Client: How does a nanobody grip a helical surface where greasy side chains sit beside acidic ones? My target is a type II toxin-antitoxin system death-on-curing family toxin from Gammaproteobacteria.

Target sequence: MNYVLLSVDHVIAVHDYILDTHELQGFAGGKSLDGALGRVENRLNYGLIQDVYSLAASYAAAISQARCFNDGNKRTAFQVMDLLLELNNASMDWEIESVGQKIIMLAQTKIDEEEFANWLRKEATKRSS

Starting nanobody: QVQLVESGGGLVQPGGSLRLSCAASGFTNRIYALGWFRQDPGKEREFVAALNWKGDKTAYADSVKGRFTISRDNAKNTLYLQMNNPKPEDTAVYYCARILGPSLNPADYLKIYWGQGTQVTVSS

This is the structural model for those sequences.
């Protein structure tokens, strides 16, 4: 399976688009977006990502947990995940409160990447039915 | 469920004006841009203008800057292209587009959904 992937530059650009004017642009110290996305790509290359929902969950986890930006990490994680899903023909019709709550839980590591991917698969089935 | 329906094309004289409309539905909560492209027979589609999802940033091809204006009406979910002072070289089929990508720079466009097109003819 070949997926359309999002680069570090794409993620930065999404982040810059979603930030409000009063929020702090730029990177927080001590974290690497390159490193976070590199791990996603390695998992894909070694066959550890089974479908587009696992891929989307990996991006969401990487961005929300690495906290590479000063502001907007969770919002960026959501928007990158949503864009990735649509680019790979798996667009979602979200209930905003539900996806917001799940992203928060993922960022806080209260659910893991696979639990989040399973939730995505269930949401996709509800929409398709 | 992206749907793009253009209208407003037709014949216009050089120096006149014409406004194209695009009803754009099926978009919620997404990073995207809306834009206009155009195509002459036998050529590739050419970028004309784009507007980001917030509506606060625009981009224009150099050939139309100062003459064409992109805008939208959020209440009507409608994108516009105001074509002032059209020239014969502006004759083309104009396509409304929904653009997936992280910026308004055409080099960053990752996926484009196309409308059906509307013919604009600028007669000399």
């Amino acid at each position: 399976m070949n997926y359309v992937l999002l680069s570090v530059d794409h993620v930065i650009a999404v982040h810059d688009y979603i930030l409000d004017t009063h929020e702090l642009q730029g990177f927080a110290g001590g974290k690497s977006l390159d490193g976070a996305l590199g791990r996603v790509e390695n998992r894909l290359n070694y066959g550890l990502i089974q479908d587009v929902y696992s891929l989307a969950a990996s991006y969401a986890a990487a961005i929300s947990q690495a906290r590479c930006f000063n502001d907007g990490n969770k919002r960026t994680a959501f928007q990158v995940m949503d864009l990735l899903l649509e680019l790979n023909n798996a667009s979602m019709d979200w209930e905003i409160e539900s996806v917001g709550q799940k992203i928060i839980m993922l960022a806080q590591t209260k659910i893991d990447e696979e639990e989040f991917a399973n939730w995505l698969r269930k949401e996709a089935t509800k929409r398709s039915s | 469920q992206v749907q793009l329906v253009e209208s407003g094309g037709g014949l216009v004289q050089p120096g006149g004006s014409l406004r194209l409309s695009c009803a754009a539905s099926g978009f919620t909560n997404r990073i995207y841009a809306l834009g206009w492209f155009r195509q002459d027979p036998g050529k590739e589609r050419e970028f004309v203008a784009a507007l980001n999802w917030k509506g606060d940033k625009t981009a224009y091809a150099d050939s139309v800057k100062g003459r064409f204006t992109i805008s939208r009406d959020n209440a009507k979910n409608t994108l516009y292209l105001q074509m002032n002072n059209p020239k014969p070289e502006d004759t083309a089929v104009y396509y409304c587009a929904r653009i997936l990508g992280p910026s308004l720079n055409p080099a960053d466009y990752l996926k484009i959904y196309w409308g059906q097109g509307t013919q604009v003819t600028v007669s000399s």

Consultant: It has to cover the nonpolar parts without stranding charges away from water or a partner. Every structure and outcome here is a model's prediction, with nothing measured. Numbering runs sequentially along each chain, rather than by an antibody scheme. All mutations are in the nanobody, and each round builds on and is compared with the incumbent, the best design so far.

Client: The first round pairs N29S in CDR1 with N52S in CDR2. How does it fare?

Consultant: It is about level by the score, so neither is kept. Position 29 gives up its contact with target I96, while S52 settles against target Y17, which the asparagine only grazed. Binder K57 gains a hydrogen bond to that tyrosine's backbone. The changes may offset each other, or simply matter little.

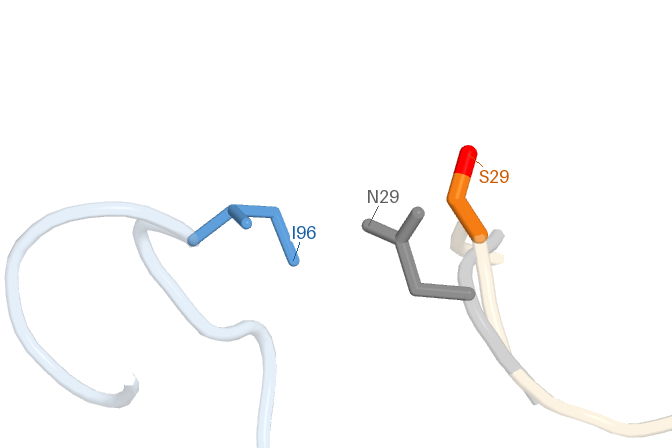
Close-up of N29S near target I96, with the old side chain gray, the new one orange and target residues blue. Dashes in these pictures mark polar contacts in a single prediction; the discussion ignores those that don't recur across predictions.

Client: What about R30K in CDR1 with S103F in CDR3?

Consultant: The pair is superior by the score and becomes the incumbent. K30 retains the arginine's salt bridge to target D82 and hydrogen bond to the M92 backbone, but loses the bridge to E86. S103 merely brushed target Y17, whereas F103 lies against H10, A13 and L83. Binder K54 and P102 also gain packing on Y17. Burying an aromatic ring is a plausible benefit, though this round cannot separate the mutations.

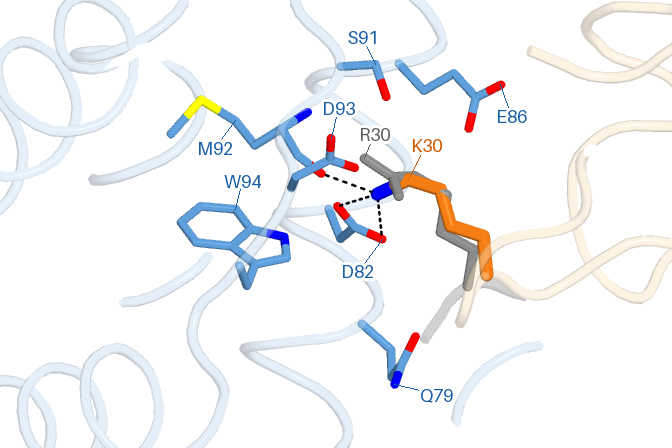
Close-up of R30K with target D82, E86 and M92 among the residues drawn.

Client: And G101A, in CDR3?

Consultant: That is inferior by the score and is dropped. Glycine just reaches target L83, while alanine makes no lasting contact. Binder F103 also loses L83, and K111 loses a hydrogen bond to the backbone of target E86. The loop may need glycine's small size or backbone freedom to seat its neighbours.

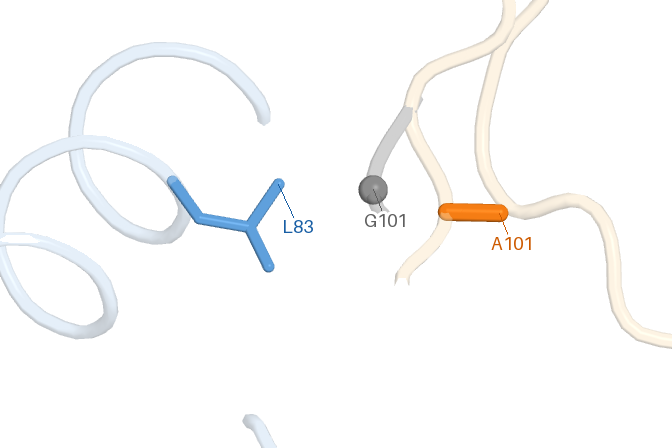
Close-up of G101A with target L83.

Client: How do R98Y and L110M do together in CDR3?

Consultant: By the score they are far inferior, and both are discarded. Tyrosine cannot replace the salt bridge from R98 to target E86 and finds no stable partner. M110 keeps the leucine's contacts with target H10 and L87 and adds L6, but binder K111 loses its hydrogen bonds to E86 and N89. I suspect the missing charge, although neither mutation is isolated.

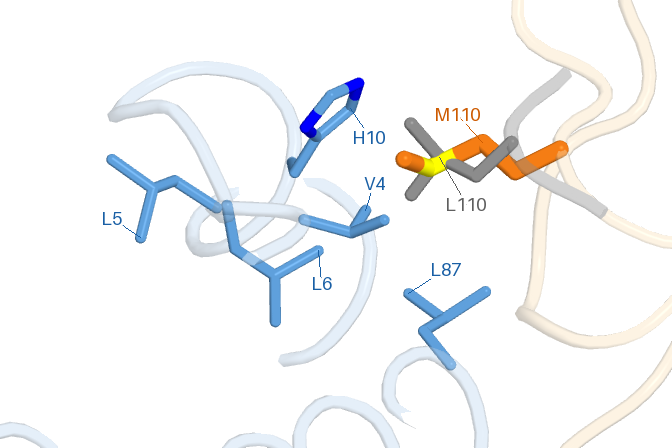
Close-up of L110M with target L6, H10 and L87 among the residues drawn.

Client: What does L100P do in the same loop?

Consultant: It gives a new incumbent, superior by the score. Leucine rested on target L83, E86 and L87; proline keeps E86 and L87, and binder L110 now reaches target V4. Since direct contact shrinks, the gain may come from proline's ring holding the backbone in a suitable shape.

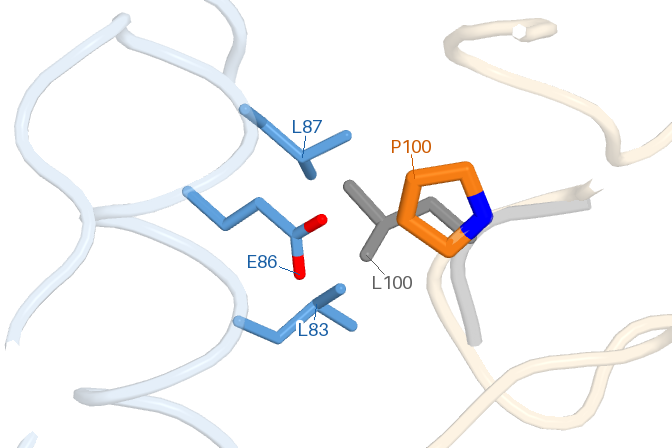
Close-up of L100P with target L83, E86 and L87.

Client: What happens with F103N?

Consultant: The variant is far inferior by the score and is set aside. Phenylalanine covered target H10, A13 and L83; with asparagine, the model cannot place the nanobody reliably, so there are no new contacts to read. A small polar amide is presumably a poor match for that largely nonpolar patch.

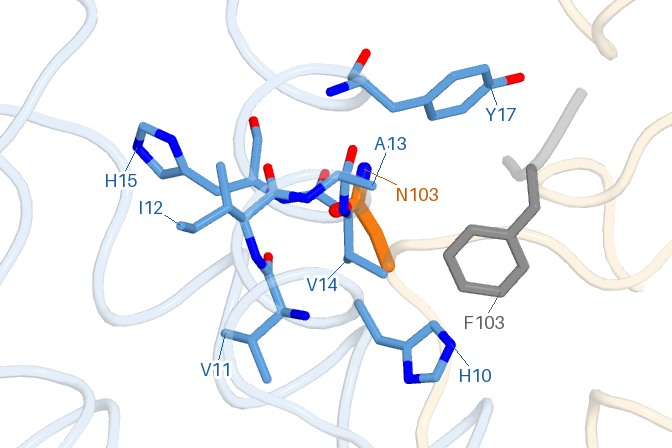
Close-up of F103N, laid onto the incumbent's pose, with target H10, A13, V14 and Y17 among the residues drawn.

Client: Suppose both CDR3 prolines change, with P100A and P102L?

Consultant: The score marks that as far inferior, so the prolines stay. A100 only skims target L83, E86 and L87, where proline sat firmly on the latter two. L102 touches target A13, V14 and Y17 just as proline did. Binder F103 loses L83 and L110 loses V4, suggesting a shifted loop, but either mutation could be responsible.

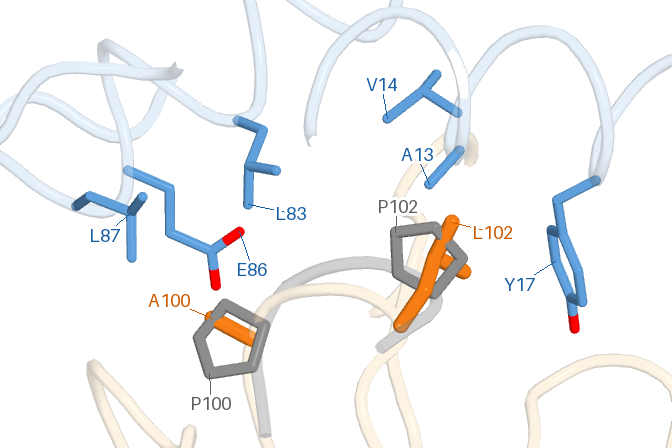
Close-up of P102L and P100A with target A13, V14, Y17, L83, E86 and L87.

Client: And P102G alone?

Consultant: The score is essentially unchanged, and the incumbent stands. Proline's packing on target A13, V14 and Y17 gives way to a hydrogen bond from the glycine backbone to Y17. Binder I31 and F103 pick up V14, perhaps compensating, although P100 loses target L87. Proline's rigidity appears dispensable at 102.

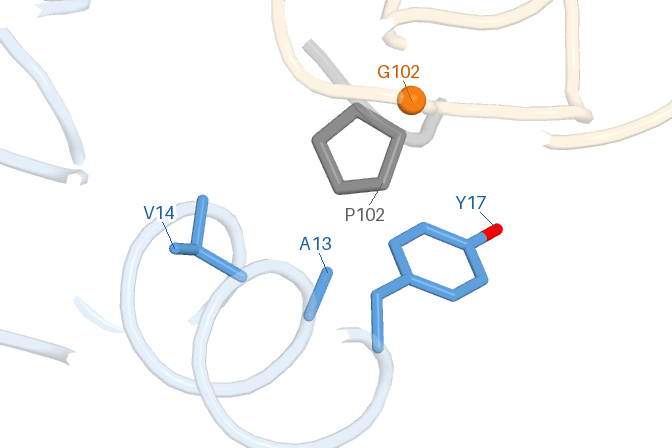
Close-up of P102G with target A13, V14 and Y17.

Client: Where does R98P come out?

Consultant: Far inferior by the score, so arginine remains. Its salt bridge to target E86 is no longer possible, and no trustworthy binding pose emerges. Both replacements tried here remove the positive charge, which points to that bridge, though proline may also distort the base of CDR3.

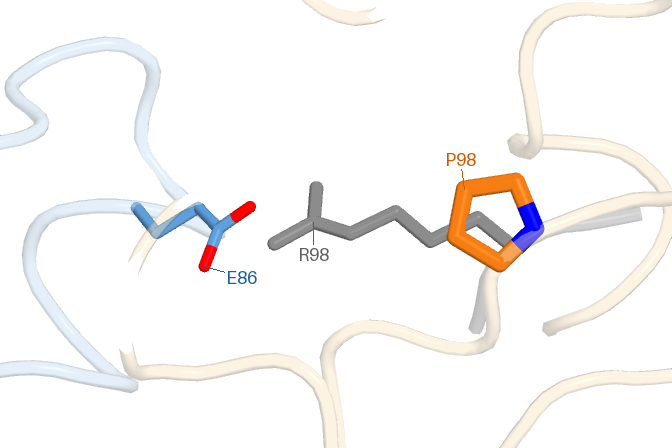
Close-up of R98P, laid onto the incumbent's pose, with target E86.

Client: What is the result for P100R?

Consultant: It is inferior by the score and goes no further. Proline lay on target E86 and L87; arginine bridges to D82 and E86 and rests on L83 and E86. Meanwhile binder R98 loses its own bridge to E86, K30 loses packing on D82, and L110 loses target V4. The newcomer seems to compete for acids that already have partners, while also giving up proline's constraint.

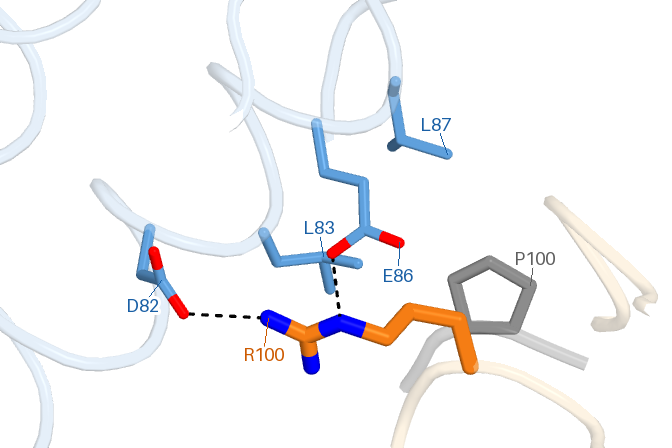
Close-up of P100R with target D82, L83, E86 and L87.

Client: How about D108L, further along CDR3?

Consultant: This design is superior by the score and takes over as incumbent. Aspartate hardly met target H10, whereas leucine packs against it and hydrogen-bonds to it through its own backbone. Binder F103 gains target V14, though P102 loses A13 and Y113 loses its hydrogen bond to E86. Leucine probably covers the histidine ring better, and removing a negative charge near target D9 may help.

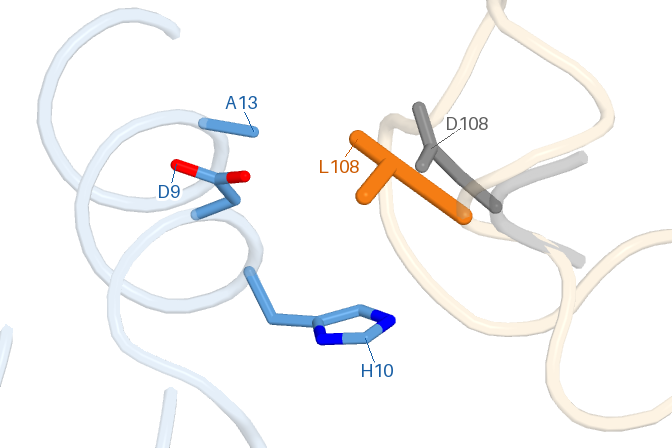
Close-up of D108L with target D9, H10 and A13.

Client: And L110Y?

Consultant: Leucine stays, because tyrosine is inferior by the score. Both touch target V4, H10 and L87. Tyrosine adds a hydrogen bond to the backbone of target L5, and binder Y113 regains its bond to E86. These contacts do not explain the decline.

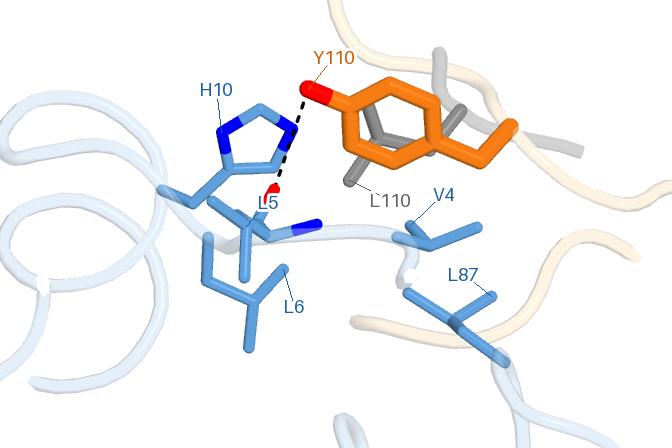
Close-up of L110Y with target V4, L5, H10 and L87 among the residues drawn.

Client: What does the reversal K30R give?

Consultant: A near tie by the score, leaving lysine in place. Arginine makes the same salt bridge to target D82 and hydrogen bond to the M92 backbone, with less packing on D82. Either positive residue seems to serve, which suggests S103F drove the earlier paired gain.

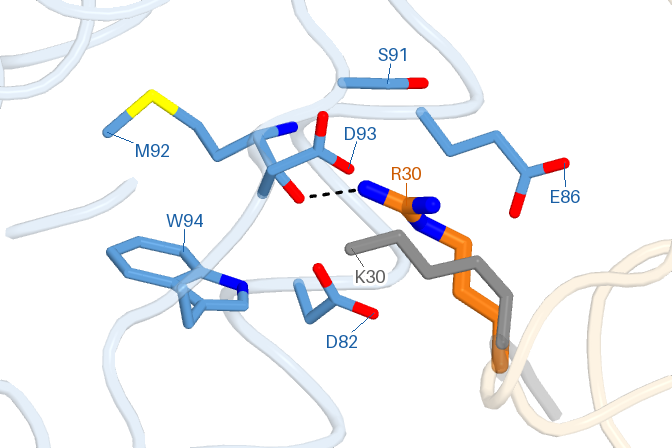
Close-up of K30R with target D82, E86 and M92 among the residues drawn.

Client: How does F103G compare?

Consultant: It proves far inferior by the score and is not adopted. The ring spanned target H10, A13, V14 and L83, and glycine holds none of them. Binder P102 recovers A13, but that evidently cannot replace the lost nonpolar cover.

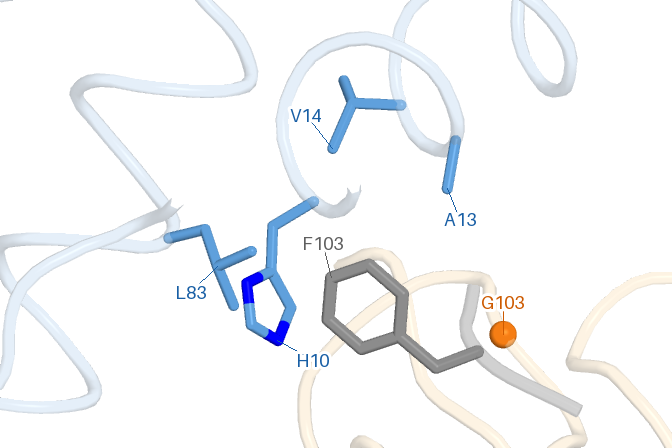
Close-up of F103G with target H10, A13, V14 and L83.

Client: And F103N, now that the incumbent carries L108?

Consultant: By the score it is inferior, so phenylalanine is retained. This time there is a pose to inspect: asparagine only brushes target H10 and A13, leaving V14 and L83 behind. Binder L108 also loses its packing on H10, so the ring may support that neighbour as well.

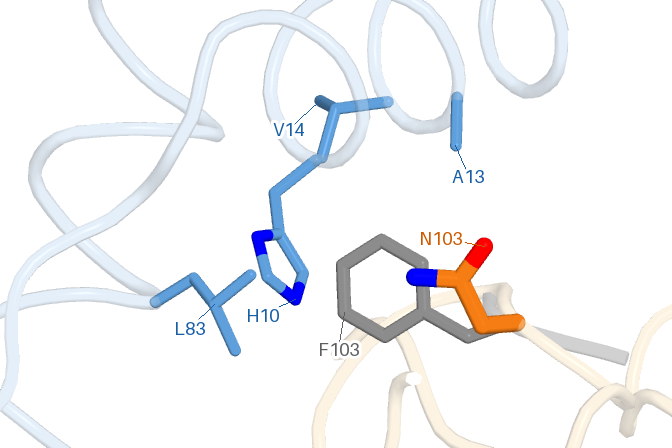
Close-up of F103N with target H10, A13, V14 and L83.

Client: What comes of P102F?

Consultant: A design far inferior by the score, which leaves the incumbent untouched. Proline met target V14 and Y17; phenylalanine keeps only Y17, and binder N52 loses its contact with that tyrosine. With glycine tolerated and leucine part of an inferior pair, I infer that this position has little room for bulk.

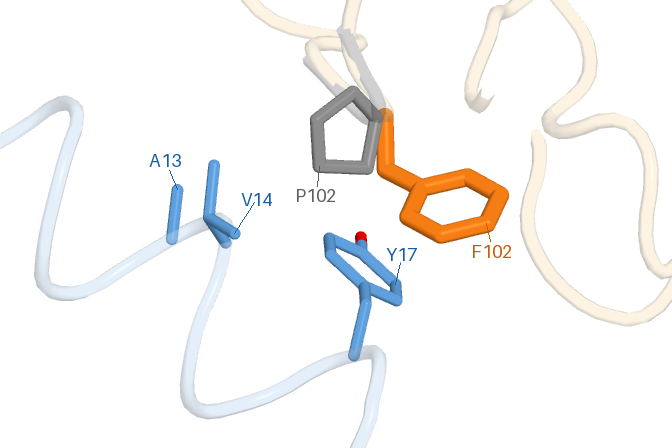
Close-up of P102F with target A13, V14 and Y17.

Client: Which design is best overall?

Consultant: The one carrying R30K, L100P, S103F and D108L. It is far superior to the start by the score, and its interface is predicted with confidence.

Final nanobody: QVQLVESGGGLVQPGGSLRLSCAASGFTNKIYALGWFRQDPGKEREFVAALNWKGDKTAYADSVKGRFTISRDNAKNTLYLQMNNPKPEDTAVYYCARIPGPFLNPALYLKIYWGQGTQVTVSS

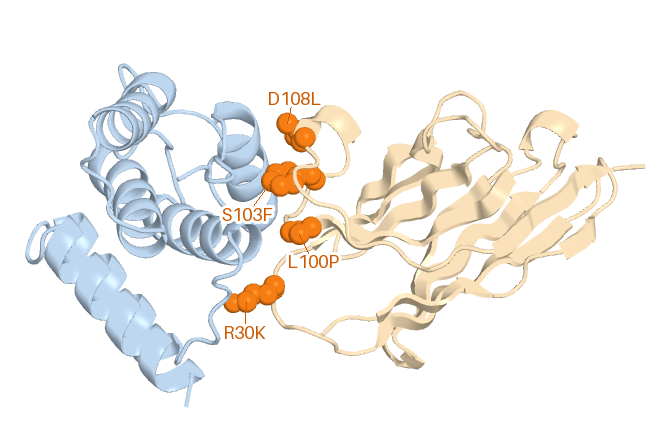
The whole final complex, with the target pale blue, the binder pale orange and side chains that differ from the start as orange spheres.

Client: So what does this target want from a binder?

Consultant: The predictions favor nonpolar cover from CDR3, with well-placed positive charges alongside. Binder 103 wants a large hydrophobic side chain, here phenylalanine, across target H10, A13, V14 and L83. Leucines suit 108, on target H10, and 110, on V4, H10 and L87. Each of the two acids has its partner: lysine or arginine at binder 30 for target D82, and arginine at 98 for E86. Proline is favored at 100, glycine at 101, and proline or glycine at 102. Around this core, binder I31, N52 and K54 meet target Y17, while K111 reaches L87 and N89.

The predictions argue against small or polar residues at 103, bulk at 102, alanine at 101, tyrosine at 110, losing the arginine at 98, and adding a rival arginine at 100. An extra hydrogen bond or salt bridge does not by itself improve predicted binding, so check what each mutation costs its neighbours.